Client: What is the target, and where does the binder sit?

Consultant: It is a UspA domain-containing protein from the Dictyosteliaceae slime molds. The site is the edge of a sheet and a neighboring helix. All structures and binding effects here are inferred by computation, not observed.

Client: The target sequence is MKYLISLDGSQQSHKAFELAENLYKPGDHMHIVTITKPKQPLEKGEELLERYEQLCAEKGIKNERIMLKSQDVGIGLEQAISDYSIDILILGTRGMNTLKKIFINSVSNYAMNHAACDVIIAK

The starting 64-residue minibinder is MLRVRVEIEEDENGIRVELSSEDGDPFEVILPISGDEEDIRRKYRRMPRIIRAFLRLQERKRAQ

Predicted starting complex, target first:
């Protein structure tokens, strides 16, 4: 199963990662993503990904980083879900606006409904 | 003994599941409805794995 975890440095995004750790089984693949606005420096996103890559390595979790620049976090997540054929998106509550945009697009866009991406929100 | 609550609702956007415990780090699961019976069955097959992952996380938090 392919997971996408959106990391933003919040406690809720960390809880999302912790749930993903307990969901992971051998043969699964964990995608960890940060999305930075085009005019913002990438250093915080890089440091965050390095921290979580280390956590994955310590637990033997097969993972891949995704580092995106996007003005809109929802658009960035939607693109990553499509590009990597994600089965489950796991994010914190700060992604609530992102979640609304994904679901609105899925309902309004027939192709996105067939992507069958499920969502878990850490509150 | 750890007790968790599973609340399931269905609406026009899909199946929504709230996972909670007394110690209170809830998760919300959203399974979009496609109208395809096989898609619905696939989504329900995922729920036991997600609930078990939630239980494991809660047990580890209580041990700390």
């Amino acid at each position: 199963m392919k997971y996408l975890i959106s990391l933003d440095g919040s406690q809720q995004s960390h809880k999302a990662f912790e749930l993903a750790e307990n969901l992971y089984k051998p043969g699964d693949h964990m995608h960890i993503v940060t999305i930075t606005k085009p005019k913002q420096p990438l250093e915080k996103g890089e440091e965050l990904l390095e921290r979580y890559e280390q956590l994955c390595a310590e637990k033997g979790i097969k993972n891949e980083r995704i580092m995106l620049k996007s003005q809109d976090v929802g658009i960035g997540l939607e693109q990553a879900i499509s590009d990597y054929s994600i089965d489950i998106l796991i994010l914190g509550t700060r992604g609530m606006n992102t979640l609304k945009k994904i679901f609105i697009n899925s309902v309004s866009n027939y192709a996105m409904n067939h992507a069958a991406c499920d969502v878990i929100i850490a509150k | 003994m750890l007790r968790v609550r599973v609340e399931i609702e269905e609406d026009e956007n899909g199946i929504r599941v709230e996972l909670s415990s007394e110690d209170g780090d809830p998760f919300e699961v959203i399974l979009p409805i496609s109208g395809d019976e096989e898609d619905i069955r696939r989504k329900y097959r995922r729920m036991p794995r997600i609930i078990r992952a939630f239980l494991r996380l809660q047990e580890r938090k209580r041990a700390q």

How do they meet?

Consultant: The binder's third strand pairs with the target's backbone at V119, I121 and K123. Its helix lies across target E18, L19, N22 and L23, and reaches M1 and D118.

Client: Take a mutant with E to R at position 12 and R to Y at position 46.

Consultant: It is predicted to bind better and becomes the parent. Binder position 12, in a loop, makes no lasting contact either way. On the helix, Y46 gives up salt bridges to target D87 and D118, but keeps packing on M1, adds I88 and hydrogen-bonds to D118. The ring may suit this partly nonpolar patch, though its effect is not isolated.

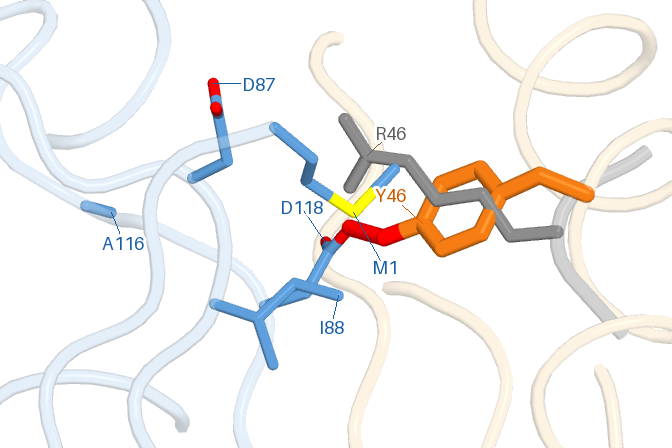
R to Y at position 46, with the old side chain gray, the new one orange, and target residues including M1, D87, I88 and D118 blue. These views use one predicted model apiece and draw its polar contacts as dashes; some don't hold up in repeat predictions, and the text doesn't count them.

Client: What about P to E at position 26 and R to M at position 49?

Consultant: The modelled interface improves, and both carry forward. Strand residue 26 keeps its backbone hydrogen bond and packing with target K123. On the helix, M49 loses arginine's hydrogen bonds and salt bridge to target D28, keeping only the packing on L23. It also removes a positive charge beside target K25, which may help.

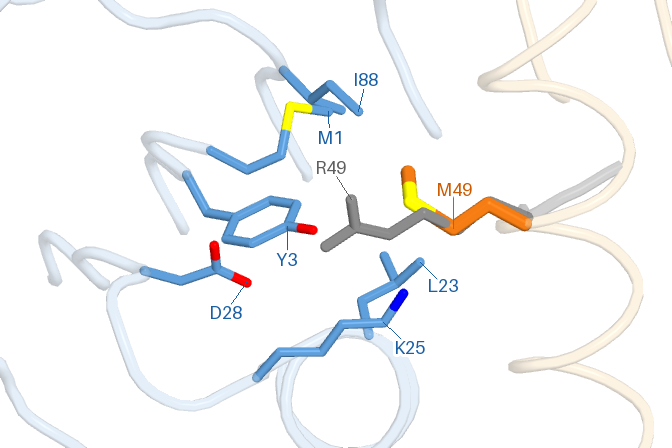
R to M at position 49, with target Y3, L23, K25 and D28.

Client: And S to G at position 34, R to S at 56 and L to E at 57?

Consultant: That mutant ranks far lower. E57 gains a hydrogen bond to target N22, but loses leucine's packing on L19 and puts a negative charge beside target E18, a plausible penalty. S56 drops the hydrogen bond to the backbone of target N22, while loop residue G34 only grazes target Y110.

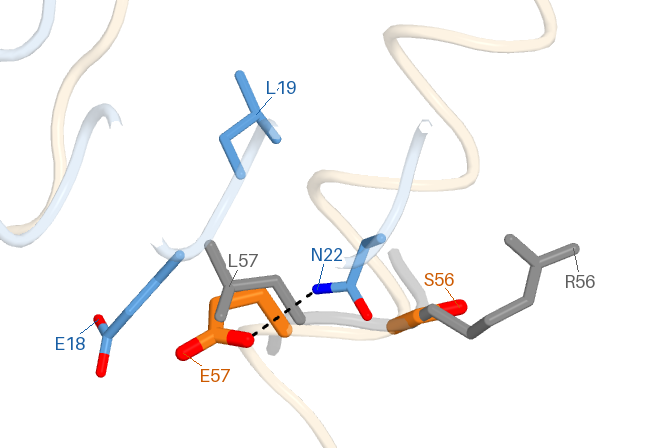
L to E at position 57 and R to S at position 56, with target E18, L19 and N22.

Client: Suppose we combine E to M at position 28, K to R at 43 and M to L at 49.

Consultant: By the model, this is much less likely to bind. Strand residue M28 keeps its backbone bond to target I121 but loses packing there and the salt bridge to K123. Helix residue R43 still pairs with target D118, and L49 scarcely reaches L23. These modest changes do not clearly explain so large a drop.

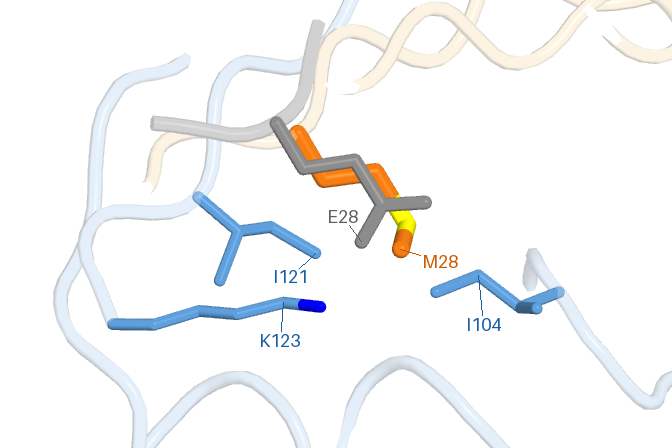
E to M at position 28, with target I104, I121 and K123.

Client: How about E to N at position 28 and P to Y at 32?

Consultant: It ranks far lower, and the model cannot place it reliably. In the parent, these strand residues meet target I121 and K123, and A116 and D118, respectively. A bulky tyrosine might disturb the pairing, but there are no dependable new contacts to judge by.

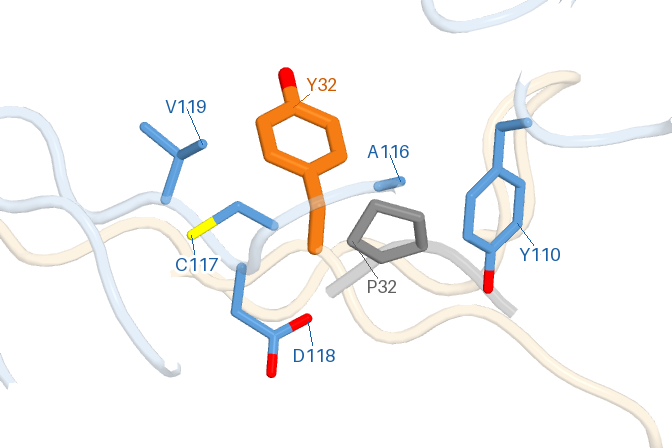
P to Y at position 32, laid onto the parent's pose, with target A116, C117 and D118.

Client: What of E to L at position 28, K to I at 43 and A to V at 53?

Consultant: Together they are predicted to destabilize the complex greatly. Binder L28 still packs on target I121 and K123, without the salt bridge. I43 loses target D118, although binder R42 picks it up. Helix residue V53 shifts from target L23 to L19, and binder F27 loses target I120, so the larger side chain may unsettle the fit.

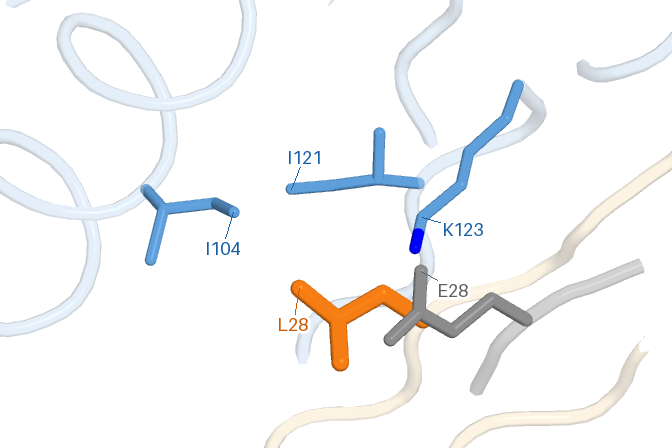
E to L at position 28, with target I104, I121 and K123.

Client: And E to L at position 28 with Y to I at 46 and R to K at 60?

Consultant: This mutant ranks higher and is the new parent. Binder L28 packs on target I121, I46 on M1, and helix residue K60 keeps the hydrogen bond to N22. Binder R42 gains salt bridges to target D87 and D118, and I50 gains packing on L23. Leucine at 28 is evidently acceptable, which points to its companions in the previous mutant.

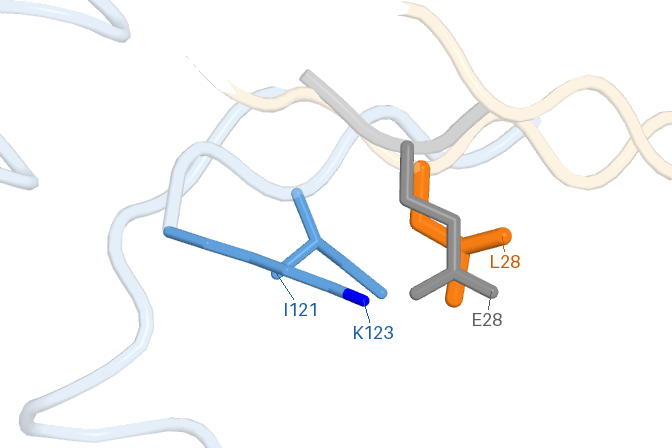
E to L at position 28, with target I121 and K123.

Client: Consider D to W at position 25, E to R at 26 and L to Q at 57.

Consultant: It is predicted to bind worse. On the strand, W25 trades a salt bridge to target K15 for packing, and R26 keeps only its backbone bond to K123. Q57 hydrogen-bonds to target K15 and E18 but leaves L19. Those bonds may not repay the lost charge pairing and nonpolar contact.

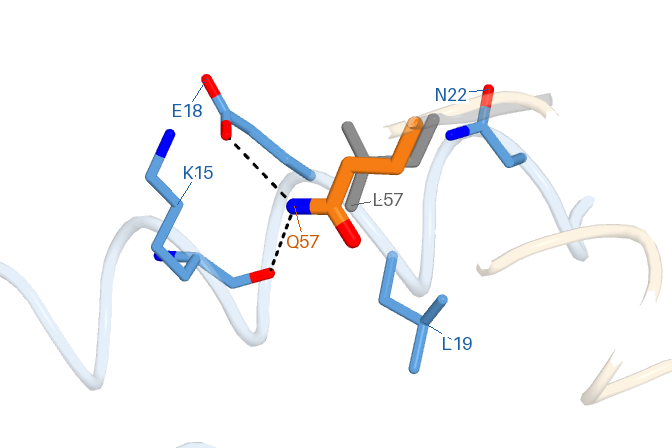
L to Q at position 57, with target K15, E18, L19 and N22.

Client: What happens with F to E at position 54 and K to I at 60?

Consultant: The modelled interface deteriorates sharply. I60 cannot make lysine's hydrogen bond to target N22. Helix residue 54 only brushes target L19 before and after, so replacing its ring with a charge may instead disturb the binder's own packing.

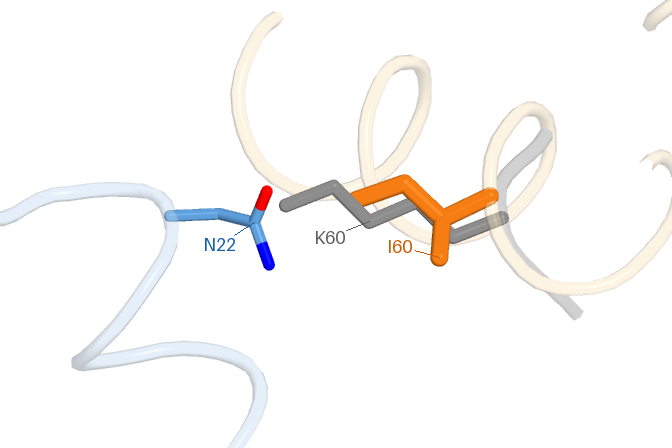
K to I at position 60, with target N22.

Client: And E to S at position 26 with K to R at 43?

Consultant: That one is less likely to bind, by the model. Binder S26 keeps the contacts with target K123, but R43 no longer holds D118, and R42 loses D87. Weaker pairing with that acidic patch may be the cause.

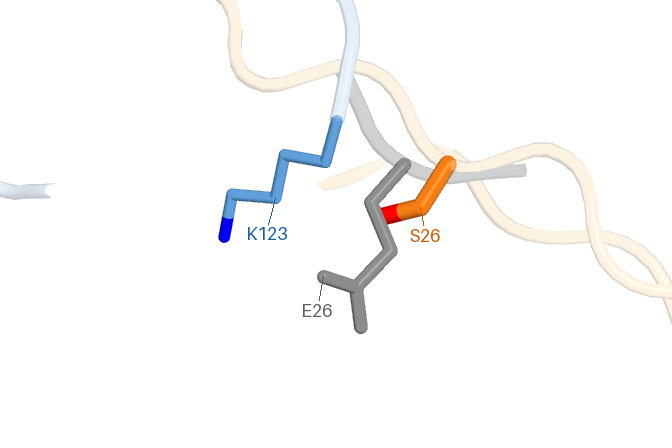
E to S at position 26, with target K123.

Client: How does L to D at position 31 with I to V at 46 fare?

Consultant: It is predicted to bind far worse. Strand residue L31 packs on target D118, whereas D31 brings a like charge, and binder K43 loses its salt bridge there. Repulsion is a likely contributor. The shorter V46 also moves from target M1 to I88.

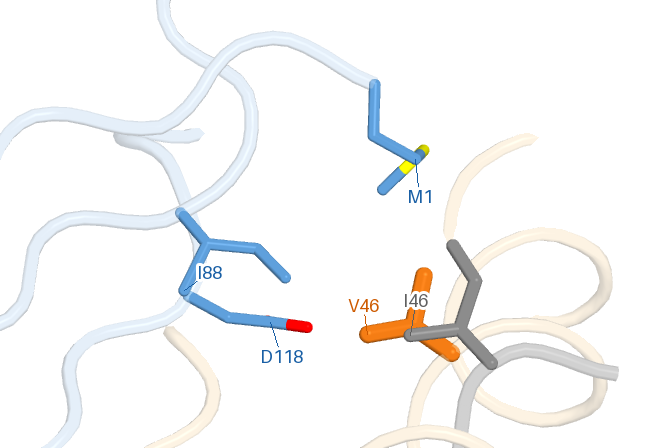
I to V at position 46, with target M1, I88 and D118.

Client: What about L to E at position 28 and L to M at 57?

Consultant: The ranking is about unchanged, so the parent stays. Binder E28 swaps packing on target I121 for packing and a salt bridge with K123, apparently a fair exchange. M57 covers target E18 and L19 as leucine does.

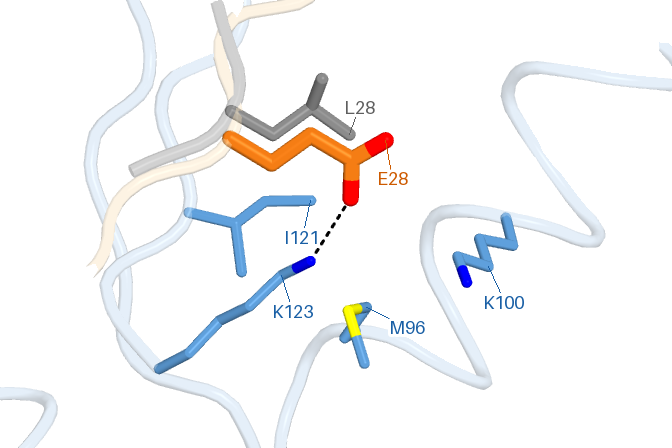
L to E at position 28, with target I121 and K123.

Client: Take P to M at position 32, R to K at 42 and I to Q at 50.

Consultant: It ranks far lower, with no trustworthy placement. In the parent, P32 rests on target M112 and D118, helix residue R42 pairs with D87 and D118, and I50 packs on L23 and I120. Polar glutamine would seem ill suited to that last, greasy spot, but any of the mutations could matter.

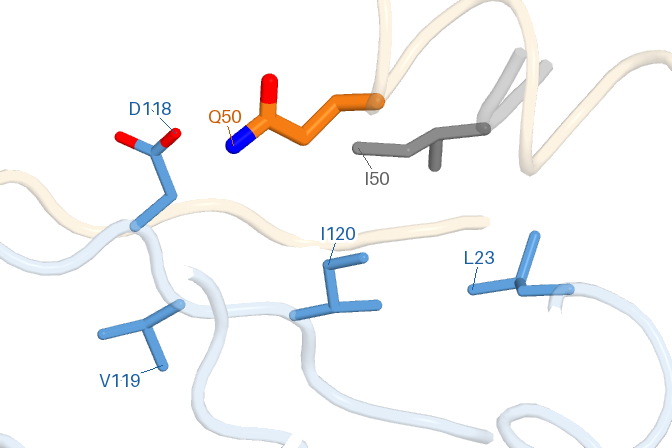
I to Q at position 50, with target L23, D118, V119 and I120.

Client: And F to L at position 27 with I to N at 46?

Consultant: These are predicted to destabilize the complex. Strand residue L27 keeps target L19, I120 and A122 but no longer reaches K15. N46 hardly meets target M1, and binder R42 loses its salt bridges. Both mutations reduce nonpolar surface, which may explain the decline.

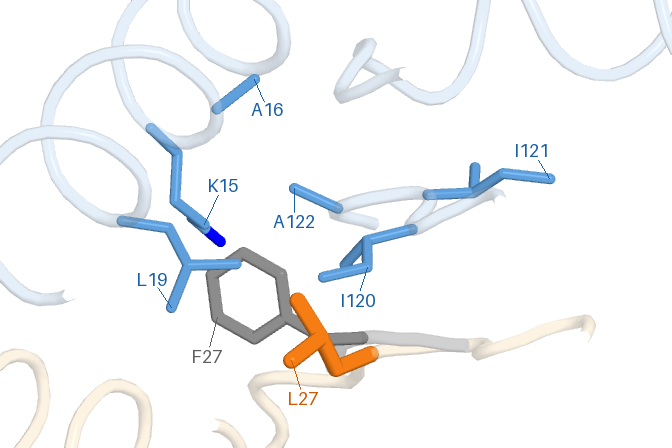
F to L at position 27, with target K15, L19, I120 and A122.

Client: Suppose A to F at position 53, F to L at 54 and K to D at 60.

Consultant: The modelled interface deteriorates greatly. Binder F53 gains target E18 and L19 but loses L23, while L54 and D60 make no lasting contact, forfeiting the hydrogen bond to N22. Contacts shift around binder positions 42 to 46 too, suggesting that the ring displaces the helix.

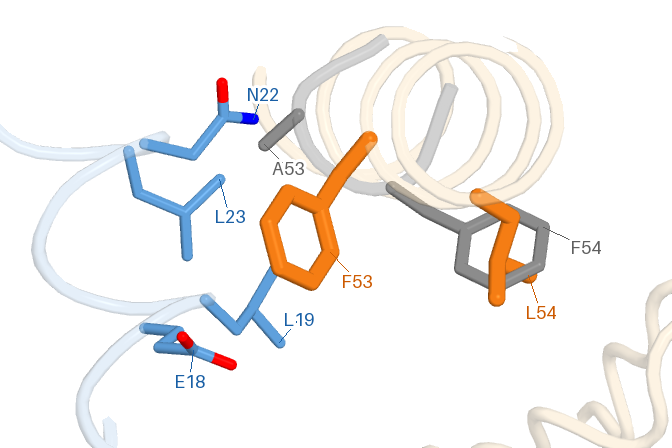
A to F at position 53 and F to L at position 54, with target E18, L19, N22 and L23.

Client: What of E to D at position 18 and I to R at 46?

Consultant: Predicted binding is much the same, and neither is kept. Binder D18, on the second strand, just grazes target K123. R46 packs on target M1 and takes over the salt bridges to D87 and D118 from binder R42, so little may be gained overall.

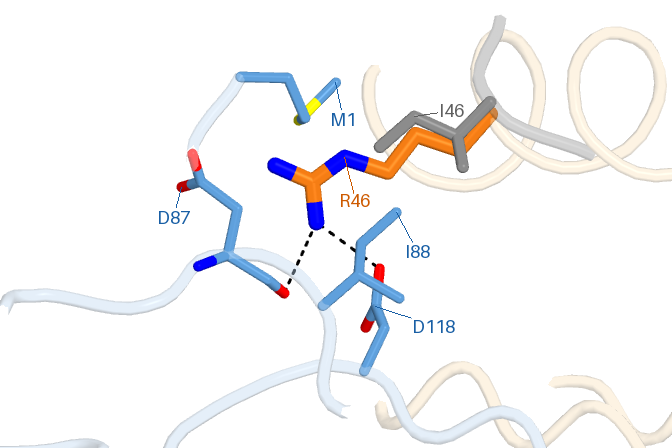
I to R at position 46, with target M1, D87, I88 and D118.

Client: Which design is best overall?

Consultant: The current parent, carrying R12, E26, L28, I46, M49 and K60. It ranks far higher than the start, with a confidently modelled interface.

Its sequence is MLRVRVEIEEDRNGIRVELSSEDGDEFLVILPISGDEEDIRRKYRIMPMIIRAFLRLQEKKRAQ

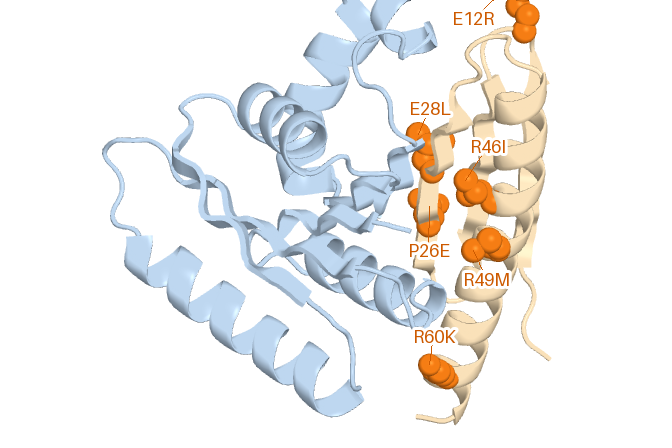
The final complex, with the target pale blue, the binder pale orange and side chains that differ from the start as orange spheres.

Client: So what does this target want?

Consultant: The predictions favor a strand whose backbone at binder positions 26, 28 and 30 pairs with target K123, I121 and V119. Position 28 accepts L or E. Nonpolar F27, V29 and I50 cover the target's L19, L23 and I120 patch, with a small A53 and L or M at 57 alongside.

Around that core, they favor binder D25 facing target K15, R42 and K43 facing D87 and D118, K or R at 60 facing N22, and K61 facing E18. Position 46 accepts I, Y or R against target M1, and M suits 49.

They disfavor acidic side chains beside target E18 or D118, polar ones at binder positions 50 and 57, extra bulk at 53, and replacing P32 or F54. Since mutations come in groups, each preference remains an inference.